Mutating an antibody Fv against a Paracoccus DUF2285 protein

We begin with an antibody Fv modelled against a DUF2285 domain-containing protein from Paracoccus. Its heavy-chain loops lie across the target's helices, while its light chain meets the C-terminal tail. All structures and binding effects here are model predictions, so experiments might show something different.

The target: MQRLPLIENREPAMAREFQDQPPAGDEPTSYDKEQLTLYLRLLDADRDGAGWQEAFEIIFGIDPSEHPERAEKVFTSHLDRAKWLASSGYLELLIAGRG

The starting design: VH: QVQLPESGPRLVKPSETLSLTCSVSGEKVDYHLAIWTWIRQHPGKGLEWIGNIFLSGKTHYSPSLKTRLTISIDTSKNQFYLRLNSATAADTAVYYCAREDLDYTDNIVVPRGMPVWGQGTTVTVSS VL: DIVMTQSPLSLPVTPGEPASISCRSSQSLLDDNGITLLDWYLQKPGQSPQLLIYLASNRASGVPDRFSGSGSGTYFTLKISRVEAEDVGVYYCMQSLQFPSTFGQGTKVEIK

Folding the sequences together gives this model.
């Protein structure tokens, strides 16, 4: 997904170091905060109807065909976590400005 | 193209509930980078932010209206709503729905203003 | 609530001349991340408001470059380098640092 940046200095929206699945829990973890951009890109890809293999390669930077069962589990677990963060209201806590 | 037409009764009697619908088209209301917002404008006056709702269902309300105001969202109908109980003549205004945009960078979610507004609907509260 | 105060409230202009509108907030609009949460809107006669500037200085999509925003902390300025007839209307600043979001009173720009 391509968004207008807050500042002219844009990073490519690529995954950082990632685990095969996010740590479990009923609250945001430090891993979740480190992977916020990845989660938001996954949500955008899902909203756009992208196929998981295409989205995985673009977002995680890895060819899913090399280990397709593992790649699908990585994709699915991170997308599920992103959806939970969005529906639970935890993403709202990360918005600049707080009132 | 995203559009946000407002609809509802144009005449409301005092003490009754003012109820408005914002029908979202051109995108789904189920969107994690949007905040769905109500704003009103009294005759000849400036803009007043009255409240919003997030995808999660969380709301924020103007303190002056909080005891009478409910904002809700229905993703299956792609709509969000304003309900203002116990209407008085002071509630006569043009009511707008708007989408506040969010963006993200460096693991920060940043508001980017309200680039999309409905056309506005005039509600008169009168006997 | 953060109070937003605009000056002037009425601004008669001549096409081709510059115009400047100021906005003051009752507290700093700078958040912990260094982001300034101040937006500008224009409401042309008979129209819905339209976003001009977000985060103090960024022009919204489709806004001509004769519009510029500046300022930080508690004092902000919207400038129009060369006013055109279609720039008439009421200009509002708005803070999004905290809920409730609040608008200034508006500055009515009209051709003299």
């Amino acid at each position: 997904m391509q968004r207008l940046p807050l500042i002219e200095n844009r990073e490519p929206a690529m995954a950082r170091e990632f685990q095969d699945q996010p740590p479990a829990g009923d609250e945001p973890t430090s891993y979740d905060k480190e992977q916020l951009t990845l989660y938001l890109r996954l949500l955008d890809a899902d909203r756009d109807g992208a196929g998981w293999q295409e989205a995985f390669e673009i977002i995680f930077g890895i060819d899913p065909s090399e280990h397709p069962e593992r790649a699908e589990k990585v994709f699915t677990s991170h997308l599920d976590r992103a959806k939970w963060l969005a529906s639970s209201g935890y993403l709202e806590l990360l918005i600049a400005g707080r009132g | 193209q995203v559009q946000l037409p407002e609809s509802g009764p144009r005449l409301v009697k005092p003490s009754e509930t003012l109820s408005l619908t914002c029908s979202v088209s051109g995108e789904k209301v189920d969107y994690h980078l949007a905040i769905w917002t109500w704003i009103r404008q009294h005759p000849g006056k400036g803009l007043e932010w009255i409240g919003n709702i997030f995808l999660s269902g969380k709301t924020h309300y103007s303190p002056s209206l909080k005891t009478r105001l409910t904002i809700s969202i229905d993703t299956s109908k792609n709509q969000f709503y304003l309900r203002l109980n116990s209407a008085t003549a002071a509630d006569t205004a043009v009511y707008y729905c708007a989408r506040e945009d969010l963006d993200y960078t460096d693991n920060i979610v940043v508001p980017r203003g309200m680039p999309v507004w409905g056309q506005g609907t005039t509600v008169t509260v009168s006997s | 609530d953060i109070v937003m105060t605009q000056s002037p409230l009425s601004l008669p202009v001549t096409p081709g001349e510059p115009a400047s509108i100021s906005c003051r907030s009752s507290q700093s609009l700078l958040d912990d991340n260094g982001i300034t949460l101040l937006d500008w809107y224009l409401q042309k006669p008979g129209q819905s408001p339209q976003l001009l500037i977000y985060l103090a200085s960024n022009r919204a999509s489709g806004v001509p470059d004769r519009f510029s925003g500046s300022g930080s902390g508690t004092y902000f300025t919207l400038k129009i380098s060369r006013v055109e007839a279609e720039d008439v209307g009421v200009y509002y600043c708005m803070q999004s640092l905290q809920f409730p979001s609040t608008f200034g009173q508006g500055t009515k720009v009209e051709i003299k």

Binder residues carry H: or L: for the heavy or light chain, and target residues have no prefix. Numbering is sequential along each chain and follows no antibody scheme.

CDR-H1 faces D44 and R47, and CDR-H2 faces E92. CDR-H3 reaches from the helix around T37 across to I95 and A96, and CDR-L3 lies beside R98. Each trial starts from the best design so far, which we call the incumbent.

Trial 1. We try H:E27D + H:S56T + L:F99T. The glutamate forms a salt bridge with R47, the serine hydrogen-bonds to E92, and the phenylalanine grazes G99. Predicted affinity falls sharply, and the starting design stays. The variant cannot be placed reliably, so we cannot tell whether the shorter acid, the added methyl or the missing ring matters.

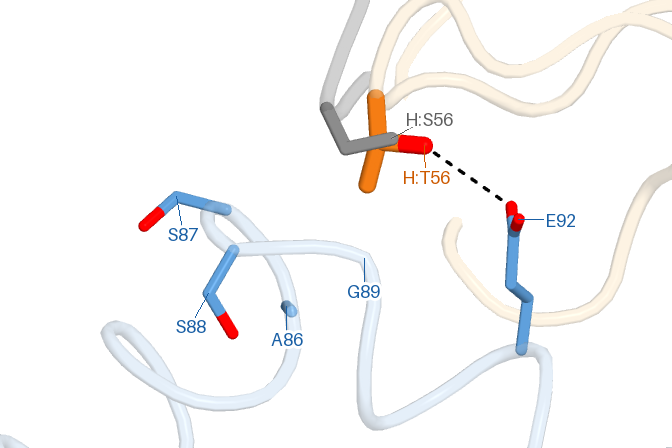
H:S56T near S87, G89 and E92, with the old side chain gray, the new one orange and target residues blue. Throughout, dashed lines are the polar contacts of just the one model drawn; only those that persist from model to model count as bonds in the text.

Trial 2. Next comes H:N107K + H:I108P + L:F99Q. The asparagine hydrogen-bonds to T37 and the E34 backbone and rests on L36. The isoleucine brushes L36 and A96, and the phenylalanine brushes G99. Predicted binding is far weaker, and we keep the incumbent. No dependable complex emerges. Lysine may fail to replace the asparagine's bonds, or proline may distort the loop, but the mutations are not separated.

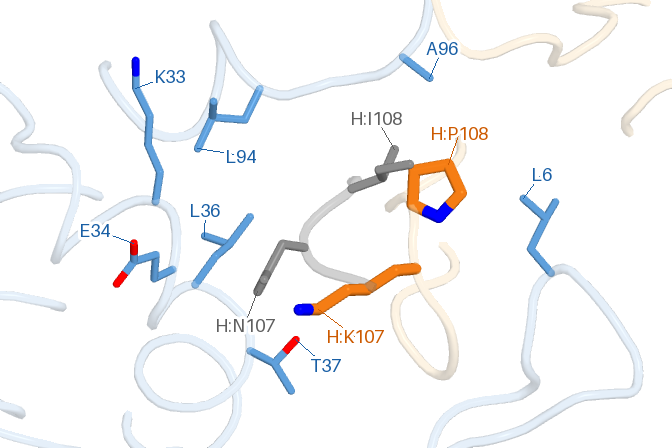
H:N107K + H:I108P laid onto the earlier pose, near E34, L36, T37 and A96.

Trial 3. Consider H:L33I + H:D103P + H:P111G + L:L37I. H:D103 touches R3 and bonds to the L4 backbone, and H:P111 lies against I95. H:L33 skims R3, L40 and D44, as L:L37 does A96 and G97. The set is predicted to diminish binding greatly and is dropped. Its position on the target is uncertain. Adding one proline and removing another could reshape CDR-H3, although either leucine mutation might also contribute.

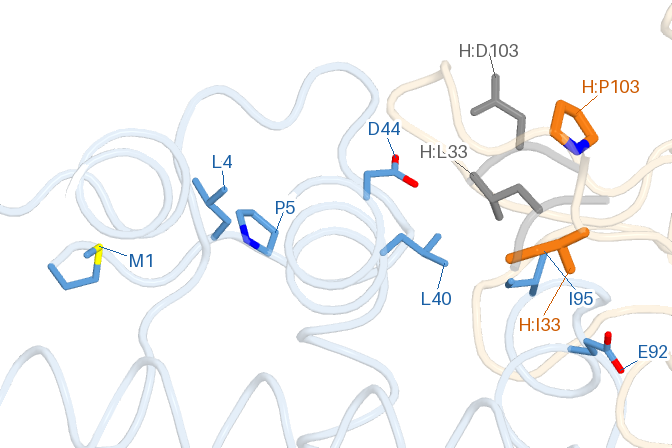
H:L33I + H:D103P, with the target's L4, L40, D44 and I95.

Trial 4. H:V109I enlarges a CDR-H3 residue that touches I95 and pairs its backbone with that of A96. Predicted affinity rises, giving us a new incumbent. Isoleucine keeps those contacts, reaches L91 and L94, and adds a backbone hydrogen bond with L94, while H:N107 loses its bond to the T37 backbone. The extra carbon probably fills this hydrophobic patch more completely.

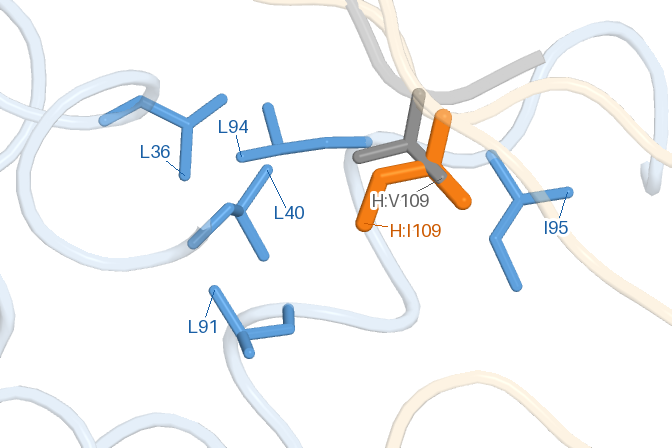
H:V109I among L36, L40, L91, L94 and I95.

Trial 5. In the same loop, H:T105I replaces a threonine in light contact with T37. Predicted binding is much weaker, so threonine stays. We have no trustworthy structure, and so slight a contact does not explain the loss. Perhaps the loop needs something small or polar here.

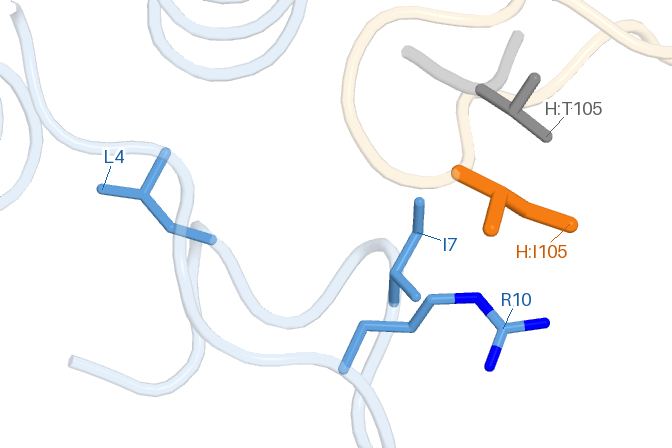
H:T105I, with the target's L4, I7 and R10.

Trial 6. Now take H:L55F + H:T105S + L:L97Y + L:F99Y. H:L55 has no lasting contact, and H:T105 grazes T37. L:L97 pairs with the R98 backbone, and L:F99 now leans on R98. The combination is predicted to boost binding and becomes the incumbent. H:F55 settles against A86 and S87, while H:S105 makes no regular contact. L:Y97 forms backbone bonds with R98 and G99, L:Y99 both touches and hydrogen-bonds to R98, and L:L37 closes on A96. A firmer hold on the tail and wider coverage of the helix may both help, but this trial isolates neither.

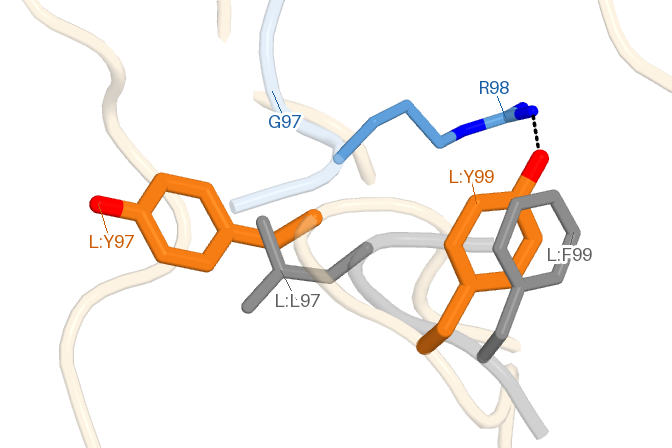
L:L97Y + L:F99Y beside G97 and R98.

Trial 7. In H:K58R + L:L37F + L:S101D, only the leucine currently has a steady partner, A96. Predicted affinity is about the same, and the incumbent stands. H:R58 meets L93 and forms a salt bridge with E92, L:F37 covers A96 and G97, and L:D101 pairs with the charge of R98. However, H:I109 leaves L94, H:P111 leaves I95, and the L:S96 backbone loses a bond to R98. The gains and losses may cancel.

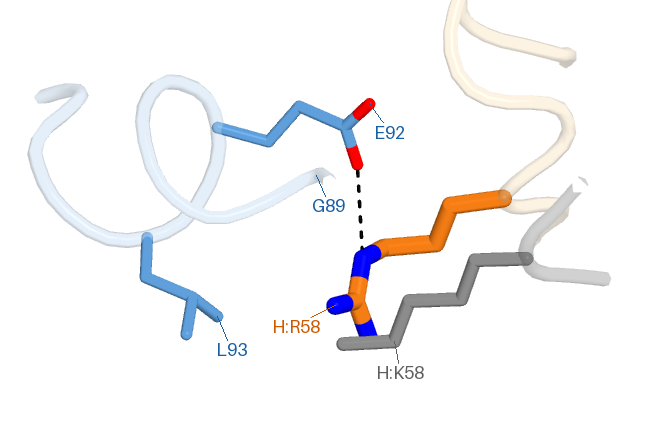
H:K58R near G89, E92 and L93.

Trial 8. H:I109F puts a ring where isoleucine now contacts L36, L40, L91, L94 and I95 and bonds to the A96 backbone. Predicted affinity falls, and we keep isoleucine. Phenylalanine holds most of the patch but gives up L36. Some neighbours gain contacts, yet the H:E27 salt bridge breaks, H:H32 leaves L43, and H:Y104 leaves R41. The ring seems too bulky to fit without disturbing the rest of the interface.

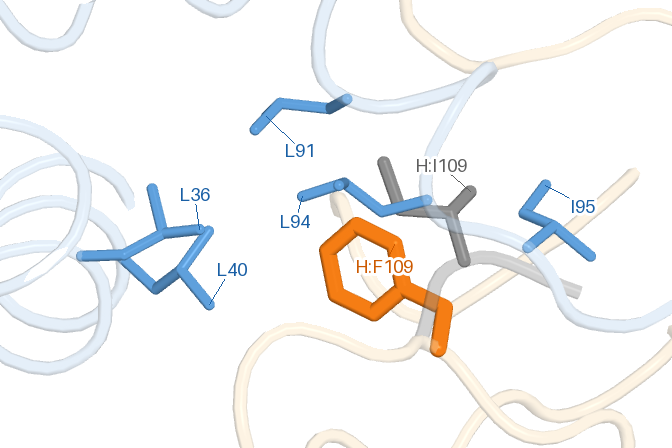
H:I109F among L36, L40, L91, L94 and I95.

Trial 9. H:L33R brings a positive charge to a CDR-H1 position that only skims L40 and D44. Predicted binding hardly changes, and leucine remains. Arginine lies against L40 and forms a salt bridge with D44, but H:H32 loses its own hold on D44. We have probably just exchanged one partner of that aspartate for another.

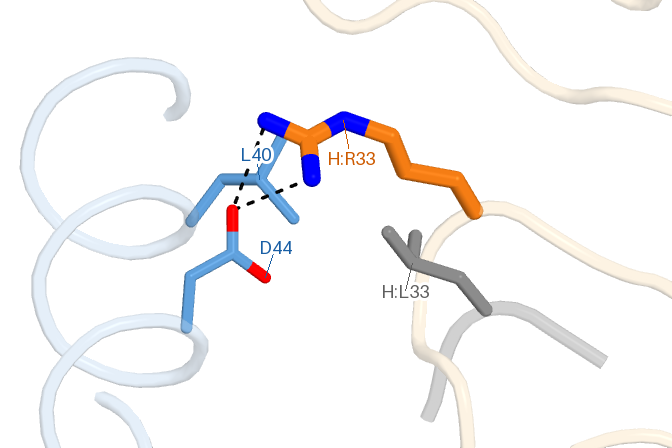
H:L33R beside L40 and D44.

Trial 10. With H:I109R we return to the isoleucine lying among L36, L40, L91, L94 and I95. Predicted affinity falls steeply, leaving the incumbent in place. No reliable arrangement is found. The likely difficulty is burying a long, charged side chain among hydrocarbons that cannot replace the water around it.

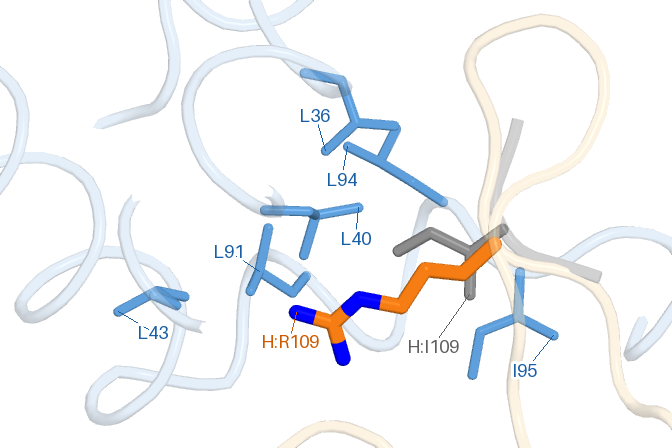
H:I109R laid onto the earlier pose, among L36, L40, L91, L94 and I95.

Trial 11. L:Y99A trims the tyrosine that rests on R98 and hydrogen-bonds to it. Predicted binding is weaker, so tyrosine is retained. Alanine no longer reaches the target, L:L37 slips from A96, and L:S96 loses its bond to R98. This suggests that the tyrosine also holds the tail in position for its neighbours.

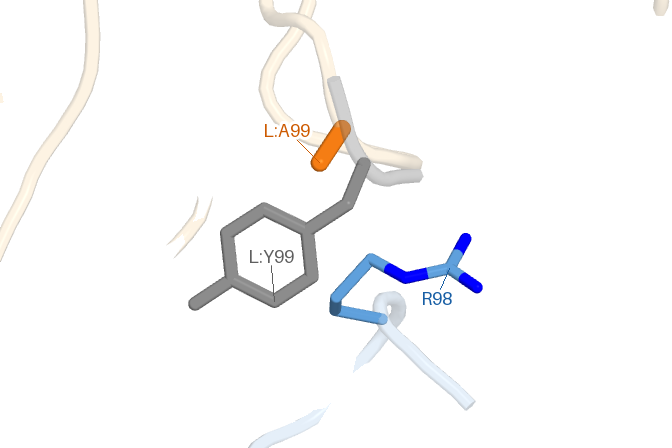
L:Y99A beside R98.

Trial 12. H:E27P replaces the CDR-H1 glutamate that pairs with R47. It is predicted to diminish binding severely and is set aside. Proline finds no lasting partner, and contacts from H:Y104 to R41 and from H:I109 to L40 disappear too. Losing the salt bridge probably matters, and proline's constrained backbone may add to the cost.

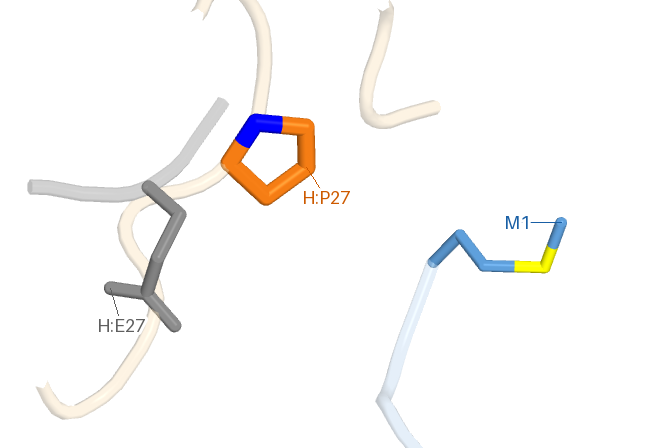
H:E27P with the target's M1, the old binder laid onto the new pose.

Trial 13. In CDR-H2, H:S56D changes the serine that hydrogen-bonds to E92. Predicted affinity falls, and serine stays. Aspartate merely brushes A86 and G89. It cannot ordinarily donate a hydrogen bond as the hydroxyl does, and its negative charge probably repels E92.

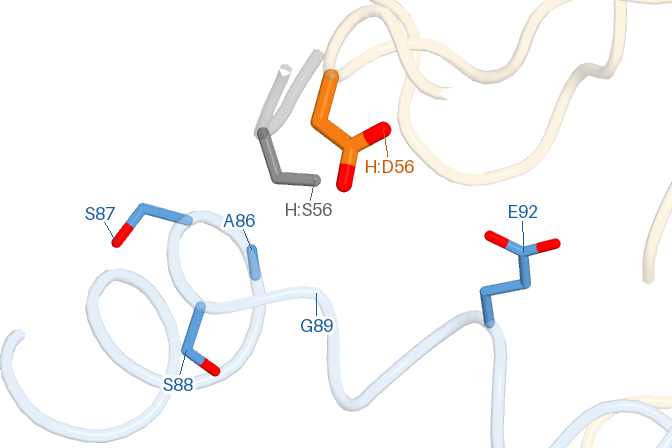
H:S56D near A86, G89 and E92.

Trial 14. H:Y31F removes the hydroxyl from a tyrosine lying against R47. Predicted binding is essentially unchanged, and we stay with the incumbent. Phenylalanine makes the same contact, so the ring appears to be what counts here.

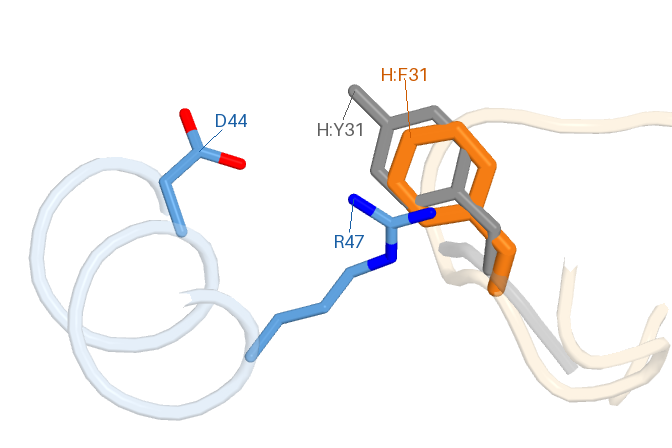
H:Y31F beside D44 and R47.

Trial 15. H:N107P replaces an asparagine that rests on L36 and now hydrogen-bonds to the backbone of E34, L36 and T37, as well as the T37 side chain. Predicted binding is far weaker, and the mutation is discarded. The binder shifts on the target, proline only grazes L36, and H:I109 loses L40. Proline has neither a side-chain amide nor a backbone NH, so it presumably cannot anchor the loop to this helix.

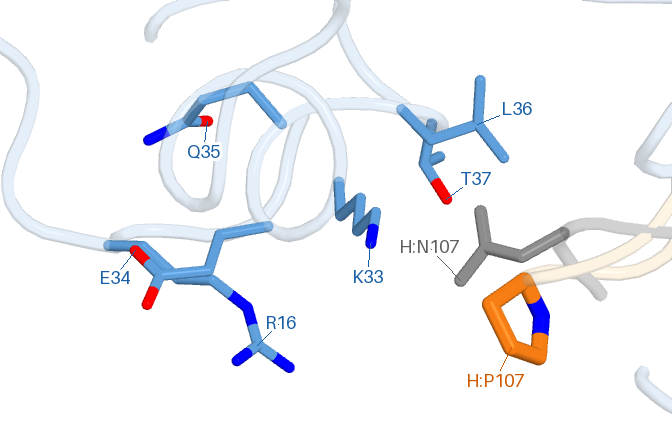
H:N107P beside K33, E34, Q35, L36 and T37.

Trial 16. We turn to H:K28S + H:F54R + L:L37F. The lysine has no regular contact, the phenylalanine lies against E92 and I95, and the leucine touches A96. Predicted affinity rises, and this set takes over as the incumbent. H:R54 forms a salt bridge with E92 and bonds to the A86 backbone. L:F37 spans A96 and G97, and H:S28 remains unengaged. H:S56 gains S87, while H:I109 loses L94 and H:P111 loses I95. Arginine plausibly suits E92 better than a nonpolar ring does, but it is not tested alone.

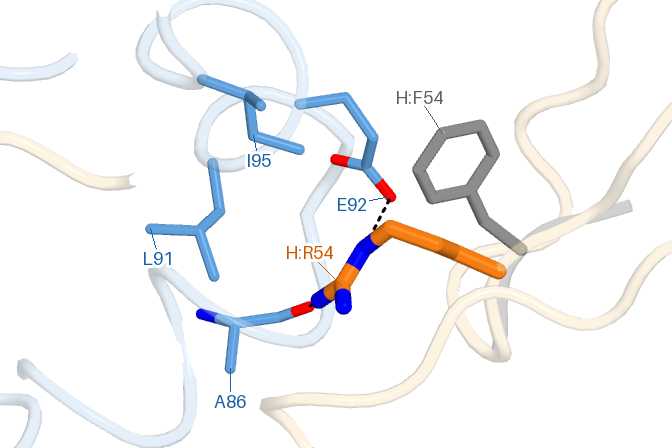
H:F54R near A86, L91, E92 and I95.

Trial 17. H:V110T swaps a methyl for a hydroxyl on a residue that just reaches A96. Predicted affinity holds about level, so valine stays. Threonine makes the same glancing contact, probably because it has a similar shape and little is buried against the target here.

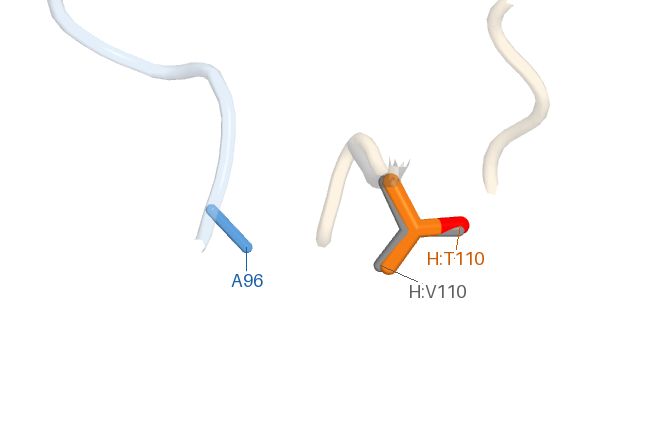
H:V110T beside A96.

Trial 18. L:S101D places an acid where serine lightly touches R98. Predicted binding is weaker, and the incumbent remains. A salt bridge with R98 does form, but H:P111 leaves R98, H:R54 loses its bond to A86 while gaining I95, and H:I109 trades L91 for L94. This mutation is also part of the neutral set in trial 7, and in both settings the new bridge may come at the expense of existing contacts.

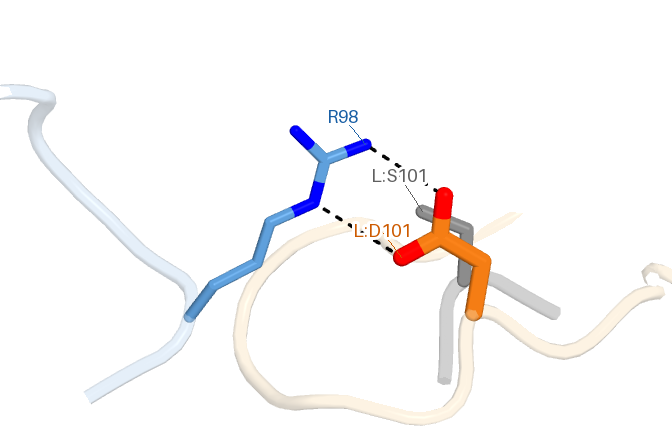
L:S101D beside R98.

The best design overall is the one from trial 16, with predicted binding far stronger than at the start and a confidently modelled interface. It carries H:K28S + H:F54R + H:L55F + H:T105S + H:V109I + L:L37F + L:L97Y + L:F99Y.

The final design: VH: QVQLPESGPRLVKPSETLSLTCSVSGESVDYHLAIWTWIRQHPGKGLEWIGNIRFSGKTHYSPSLKTRLTISIDTSKNQFYLRLNSATAADTAVYYCAREDLDYSDNIIVPRGMPVWGQGTTVTVSS VL: DIVMTQSPLSLPVTPGEPASISCRSSQSLLDDNGITFLDWYLQKPGQSPQLLIYLASNRASGVPDRFSGSGSGTYFTLKISRVEAEDVGVYYCMQSYQYPSTFGQGTKVEIK

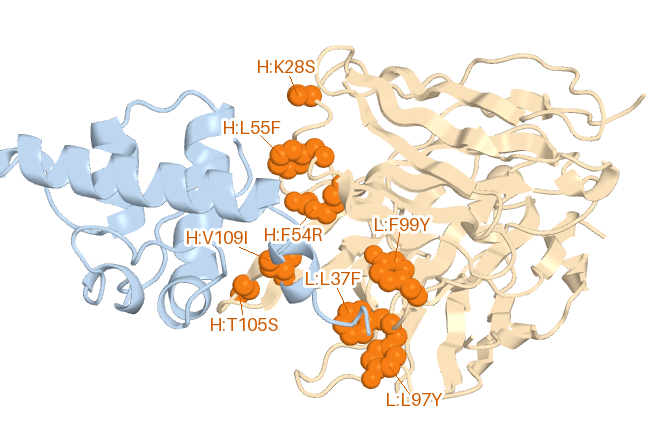
The whole final complex, with the target pale blue, the binder pale orange and side chains that differ from the start as orange spheres.

So what does this target want from a binder? In CDR-H3, the predictions favor a medium-sized, branched hydrophobic residue against L36, L40, L91 and I95: H:I109 does better than valine, phenylalanine or arginine. They also favor keeping the hydrogen-bonding amide of H:N107 and a small polar residue such as H:S105. H:Y104, never mutated here, lies along the helix and bonds to D44.

Around that core, the predictions favor suitable partners for the target's charges. R47 takes the acid of H:E27 and a ring at H:Y31, where phenylalanine serves about equally well. D44 is already served by H:H32. E92 takes the hydroxyl of H:S56 and probably benefits from H:R54, while R98 takes the tyrosine L:Y99. The rings of H:F55 and L:F37 add coverage, though they are tested only in combinations.

The predictions argue against proline in place of H:E27 or H:N107, extra bulk or charge in the hydrophobic patch, and an acid facing E92. They also give little reward for a new salt bridge when established contacts are lost along with it.